# Side-chain swaps in a minibinder against a 16S rRNA methyltransferase

The target was a 16S rRNA methyltransferase from the TACK group, or possibly one domain of it.

Target sequence: MGMITLVLVESSLSRLPDWARRKDIISNYKKIYGKPYDVLDVNAIPPRMRKMVGEKEGRPDIVHRALLSITDHPLYSMGRISLYMHTVEERIFSFSPSIRPPRNYLRFLGLMAELLREGWVGESRETALIREVDLTLEEIADGSILLDESGEFLNPISFLKSLNEGKFIVGCFPHGEFSEKVERLAKFKLSLHRGTLSSSAAISMLLSYAYYKEVWDP

Starting binder sequence: DDDDDDDDDDDSDRQFALLFQQLLILLLFLERKKNDDDDDDDDDDERFAAAMKELYKAVMSFFRNNDEDDAQVQVLRDFLEFLEALS

Every structure and binding outcome described here came from computation rather than experiment.

(1) The first design swapped D to N at position 13, R to Y at 14, Q to E at 21 and F to A at 29, all in binder helix 1. Against the starting incumbent, it greatly lowered predicted affinity. Binder D13 had formed a salt bridge with target R65, and binder Q21 a hydrogen bond with target Y212. Disturbing these pairings may have mattered, but no reliable pose emerged.

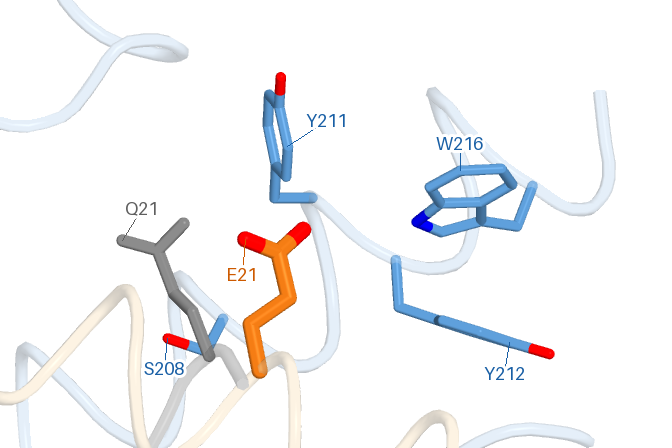
Q to E at position 21 beside target S208, Y211, Y212 and W216, with the old side chain gray, the new one orange and target residues blue. In every panel, a dashed line is a polar contact in that particular model; some don't hold up in repeat predictions, and the text doesn't count them.

(2) Swapping V to Y at position 75, in helix 3, seemed to diminish modelled affinity sharply. The valine had rested against target H193 and M205, and the variant could not be placed with confidence. The much larger ring probably did not fit there.

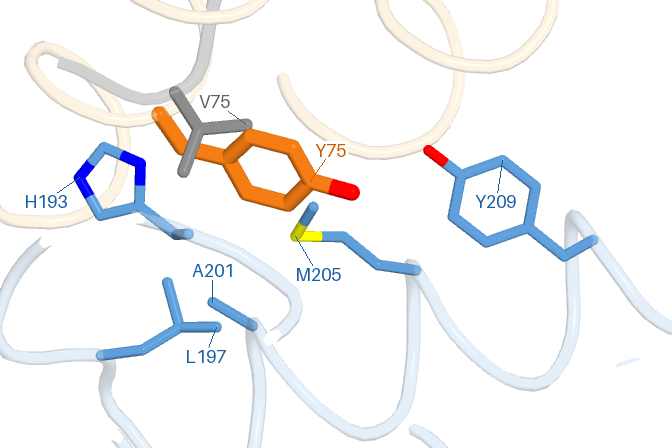
V to Y at position 75, laid onto the incumbent's pose near target H193 and M205.

(3) With D to E at position 13, L to N at 24, L to Y at 28 and V to I at 75, the target was predicted to be held far more weakly. Binder L24 had nestled among target L160, S208, Y209 and Y212, largely nonpolar surroundings that plausibly disfavored asparagine. No dependable pose was found, and no single swap could be blamed.

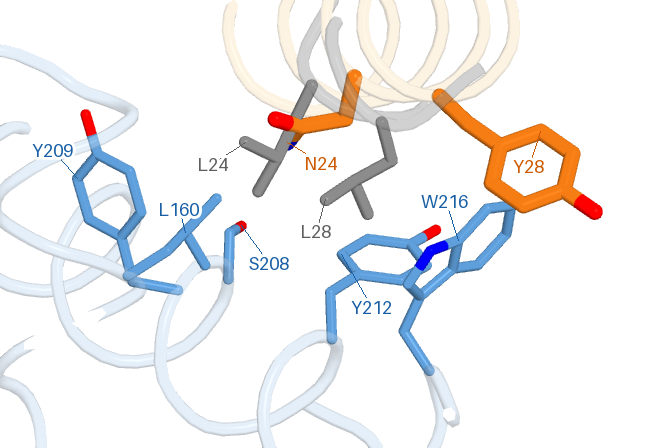
L to N at position 24 and L to Y at 28, overlaid on the incumbent's pose beside target Y209, Y212 and W216.

(4) Relative to the incumbent, F to Q at position 16, L to M at 24, D to E at 78 and F to L at 79 lowered computed affinity steeply. Binder F16 had covered target A201, S204 and M205, while binder F79 had met target P156. Losing both rings may have reduced hydrophobic burial, although the new arrangement was uncertain.

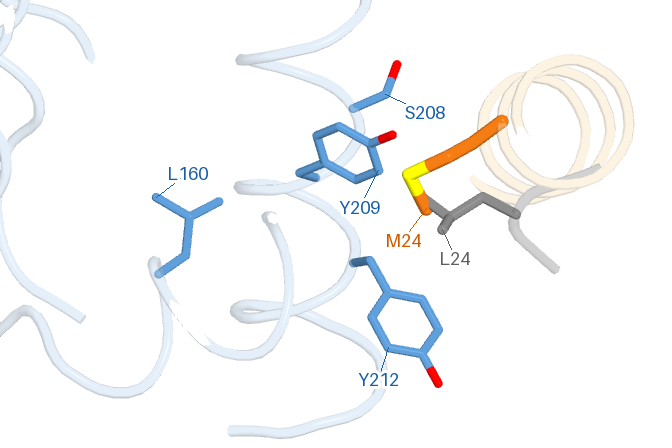
L to M at position 24 among target L160, S208, Y209 and Y212.

(5) Combining D to S at position 4, D to V at 13, R to M at 32 and F to N at 82 appeared to diminish predicted affinity greatly. No convincing complex resulted. Valine could not supply the charge that had paired with target R65, and asparagine was probably a poor substitute for the ring against target N155, P156 and I157.

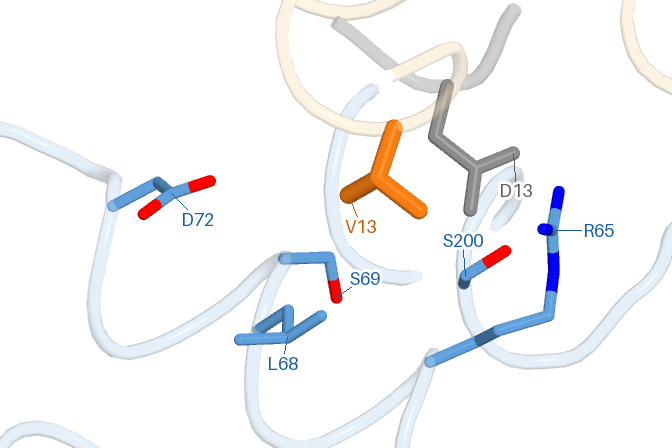
D to V at position 13 near target R65, L68 and D72.

(6) Had D to A at position 9, L to Q at 28, E to R at 31 and F to Y at 82 been adopted, the expected hold would have been far weaker. Binder position 9 lost its salt bridge to target R65, and positions 28 and 31 lost target W216 and I157, respectively. Binder Y82 made no lasting contact. A new hydrogen bond from binder Q21 to target S208 evidently did not compensate.

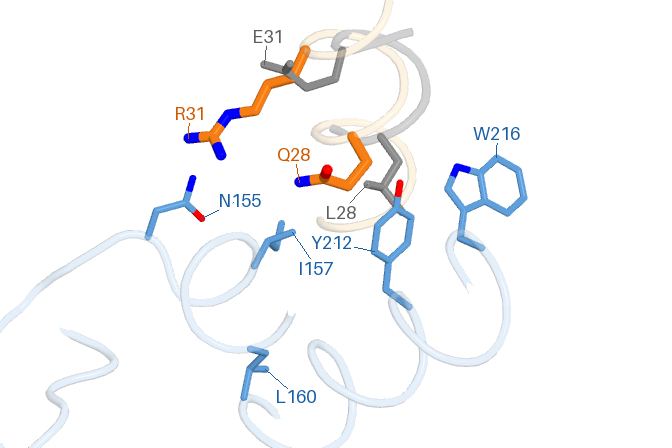
L to Q at position 28 and E to R at 31 near target I157, Y212 and W216.

(7) With the incumbent as baseline, L to N at position 28 lowered predicted affinity severely and left the pose unresolved. The leucine had lain against target Y212 and W216. This lone swap suggested that a short polar amide, costly to strip of water, was ill suited to those rings.

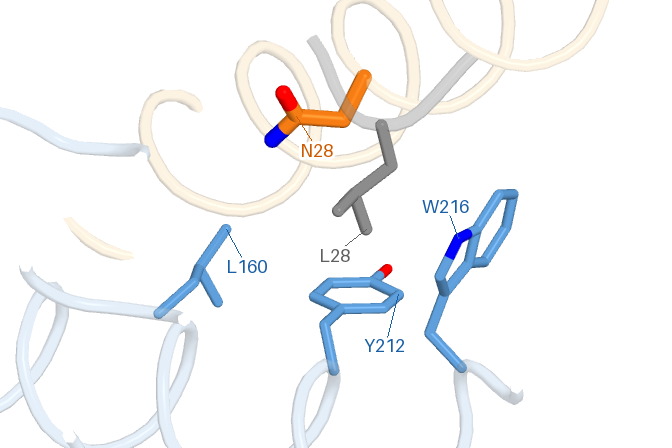
L to N at position 28, superimposed on the incumbent's pose near target L160, Y212 and W216.

(8) Swapping D to Y at position 13, A to Y at 71, Q to M at 72 and V to H at 75 seemed to diminish computed affinity drastically. Binder A71 had touched target L197, and binder V75 target H193 and M205. Rings may have crowded this patch, and the charge facing target R65 from position 13 was also gone, but no trustworthy pose was available to check either explanation.

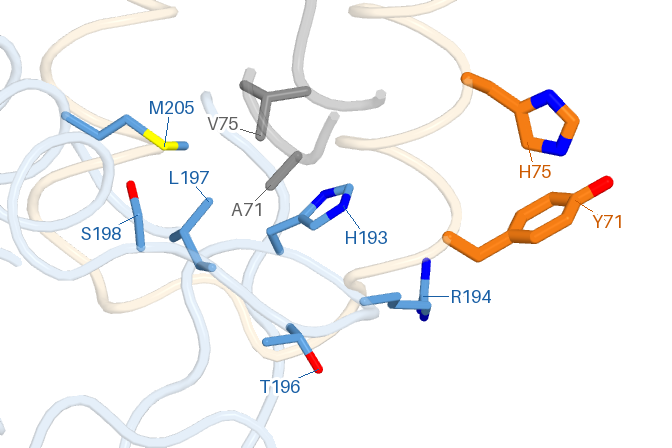
V to H at position 75 and A to Y at 71, laid onto the incumbent's pose near target H193, L197 and M205.

(9) With D to S at position 13, F to Y at 20, I to L at 25 and L to V at 27, the modelled grip became much weaker. Binder Y20 added a hydrogen bond to target Y209, and binder E31 a salt bridge to target K161. However, positions 13, 25 and 27 lost target R65, Y212 and P156, respectively, which may have outweighed the gains. The starting binder remained the incumbent.

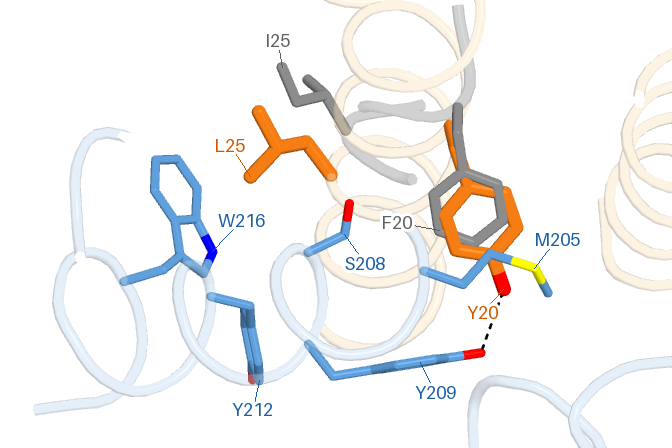
F to Y at position 20 and I to L at 25 beside target M205, Y209 and Y212.

(10) Compared with the incumbent, L to Q at position 86, near the end of helix 3, raised predicted affinity. Both side chains leaned on target I157, so the contacts did not explain the gain. Glutamine may have suited a partly exposed site. This design became the incumbent.

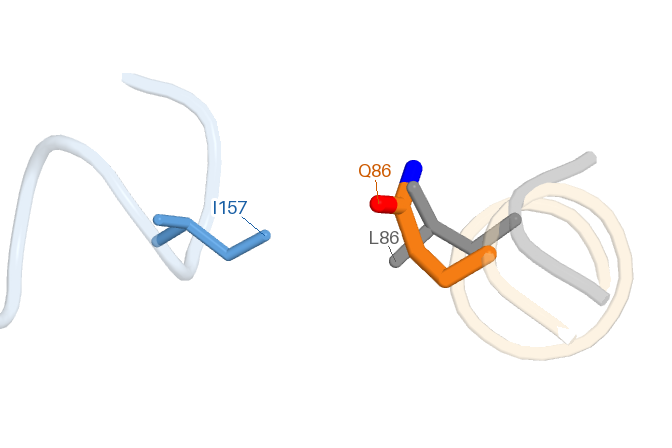
L to Q at position 86 beside target I157.

(11) Together, F to V at position 20, A to S at 71, Q to N at 74 and Q to I at 86 appeared to diminish modelled affinity greatly. Binder F20 had spanned target M205, S208 and Y209, a reach that valine probably lacked. The design also gave up the favorable Q86 and had no well-defined pose.

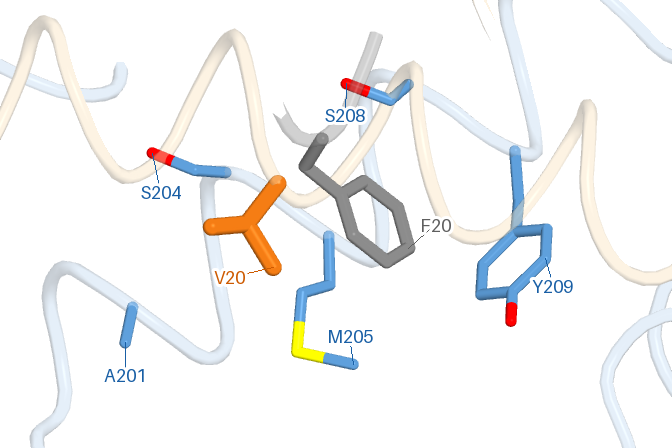
F to V at position 20, overlaid on the incumbent's pose near target M205, S208 and Y209.

(12) Had Q to F at position 21 been adopted, the predicted hold would have been far weaker. The ring touched target S208, Y211, Y212 and W216, and binder R14 gained a salt bridge to target D72. Yet the glutamine's hydrogen bond to target Y212 vanished, as did binder L24's contact with that tyrosine. Broader contact apparently could not replace them.

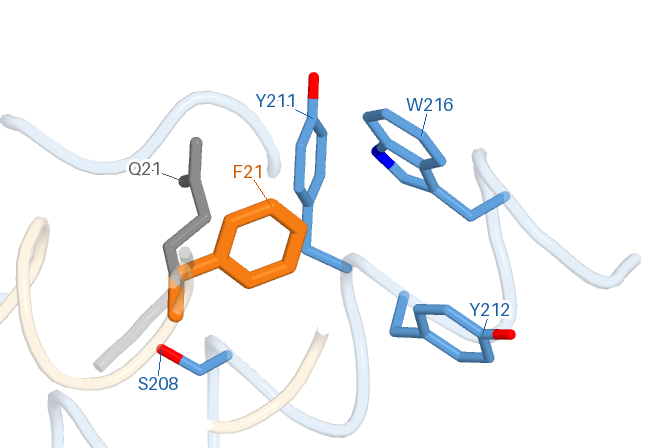
Q to F at position 21 among target S208, Y211, Y212 and W216.

(13) Against the incumbent, F to W at position 20, R to E at 32, V to I at 75 and F to L at 79 lowered computed affinity sharply. Binder F20 and V75 had both touched target M205, so enlarging them together may have caused crowding. Without a credible pose, this remained conjecture.

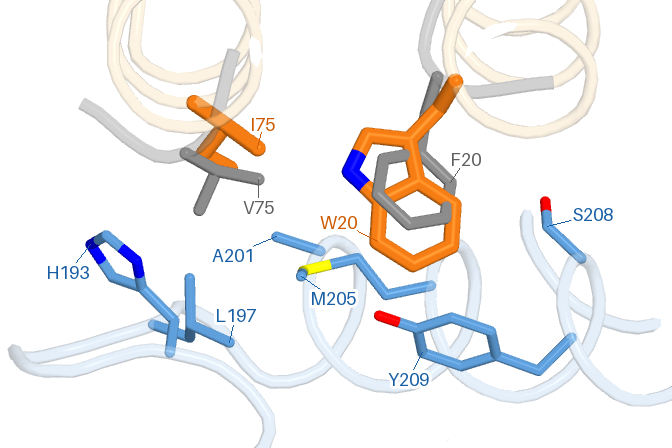
F to W at position 20 and V to I at 75 around target H193, M205 and Y209.

(14) Swapping A to Q at position 71 seemed to leave predicted affinity about intact. Glutamine kept the contact with target L197 and hydrogen-bonded to the backbone of target S198, while binder L28 traded target L160 for V215. The new bond perhaps only replaced one to water. The swap was not carried forward.

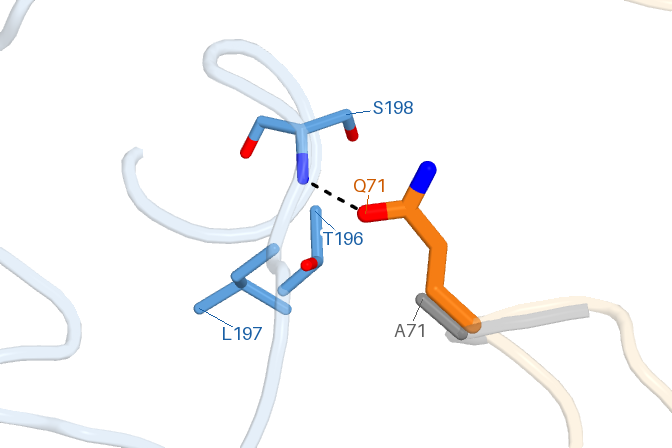
A to Q at position 71 beside target T196, L197 and S198.

(15) With D to N at position 2, D to E at 11, I to F at 25 and L to V at 28, the target was predicted to be held more tightly. Binder F25 kept the contact with target Y212, while binder V28 met target W216 instead of L160 and Y212. Binder Q21 gained a hydrogen bond to target H73, whereas positions 2 and 11 made little or no contact. A better nonpolar fit around the target's rings was plausible, though no swap was isolated. All four joined the incumbent.

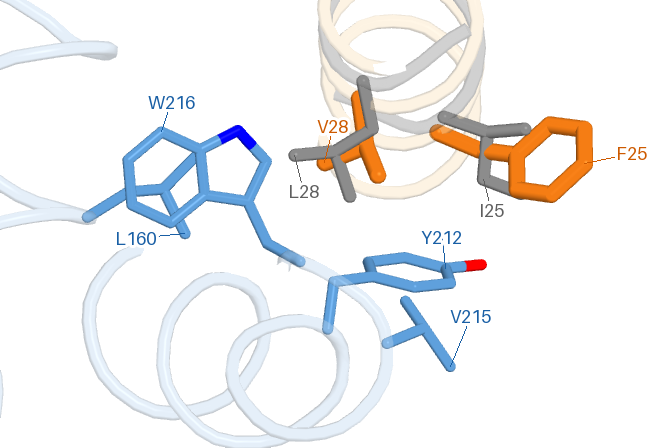
L to V at position 28 and I to F at 25 near target L160, Y212 and W216.

(16) Relative to that incumbent, L to K at position 24, V to L at 28, E to Q at 31 and R to Q at 32 greatly lowered predicted affinity, leaving no reliable pose. Lysine may have buried a charge against target Y209 and Y212. The swaps also removed binder R32, which had hydrogen-bonded to the backbone of target V215.

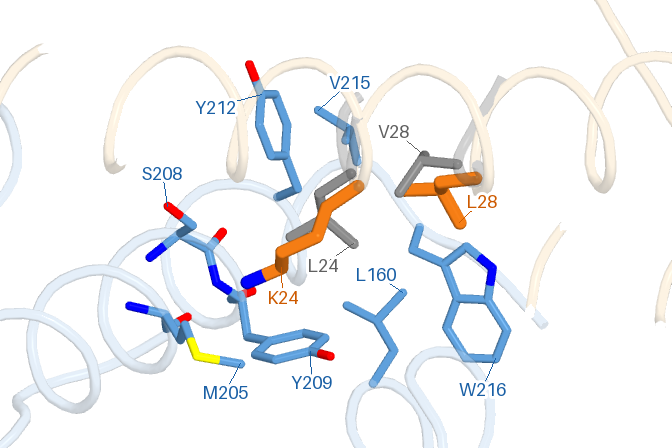
L to K at position 24 and V to L at 28, laid onto the incumbent's pose near target Y209, Y212 and W216.

Design 15 was the best overall, with higher predicted affinity than the start and a confidently modelled interface. It carried the new binder residues N2, E11, F25, V28 and Q86.

Final binder sequence: DNDDDDDDDDESDRQFALLFQQLLFLLVFLERKKNDDDDDDDDDDERFAAAMKELYKAVMSFFRNNDEDDAQVQVLRDFLEFLEAQS

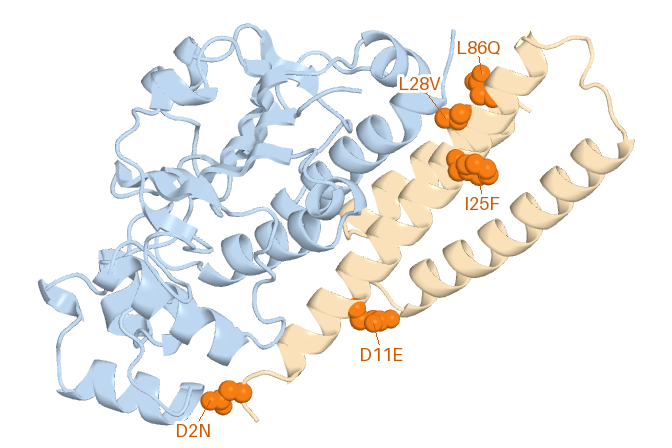
The final complex, with the target pale blue, the binder pale orange and side chains that differ from the start as orange spheres.

The predictions favored a nonpolar binder face along the target helix running through A201 to V215 and the adjoining W216: phenylalanine at positions 16, 20 and 25, leucine at 24 and an aliphatic residue at 28. They also favored compact binder V75 beside target H193 and M205, and binder L27, F79 and F82 over the target's P156 and I157 patch, with glutamine at position 86. Among polar contacts, the best design paired binder D9 and D13 with target R65, binder D10 with target R103, and binder Q21 with target H73.

Single swaps argued most directly against phenylalanine at binder position 21, asparagine at 28 and tyrosine at 75. Combined swaps argued more tentatively against polar residues at 24, resizing F20 or removing the acids facing target R65. Added hydrogen bonds or wider contact did not by themselves ensure higher predicted affinity.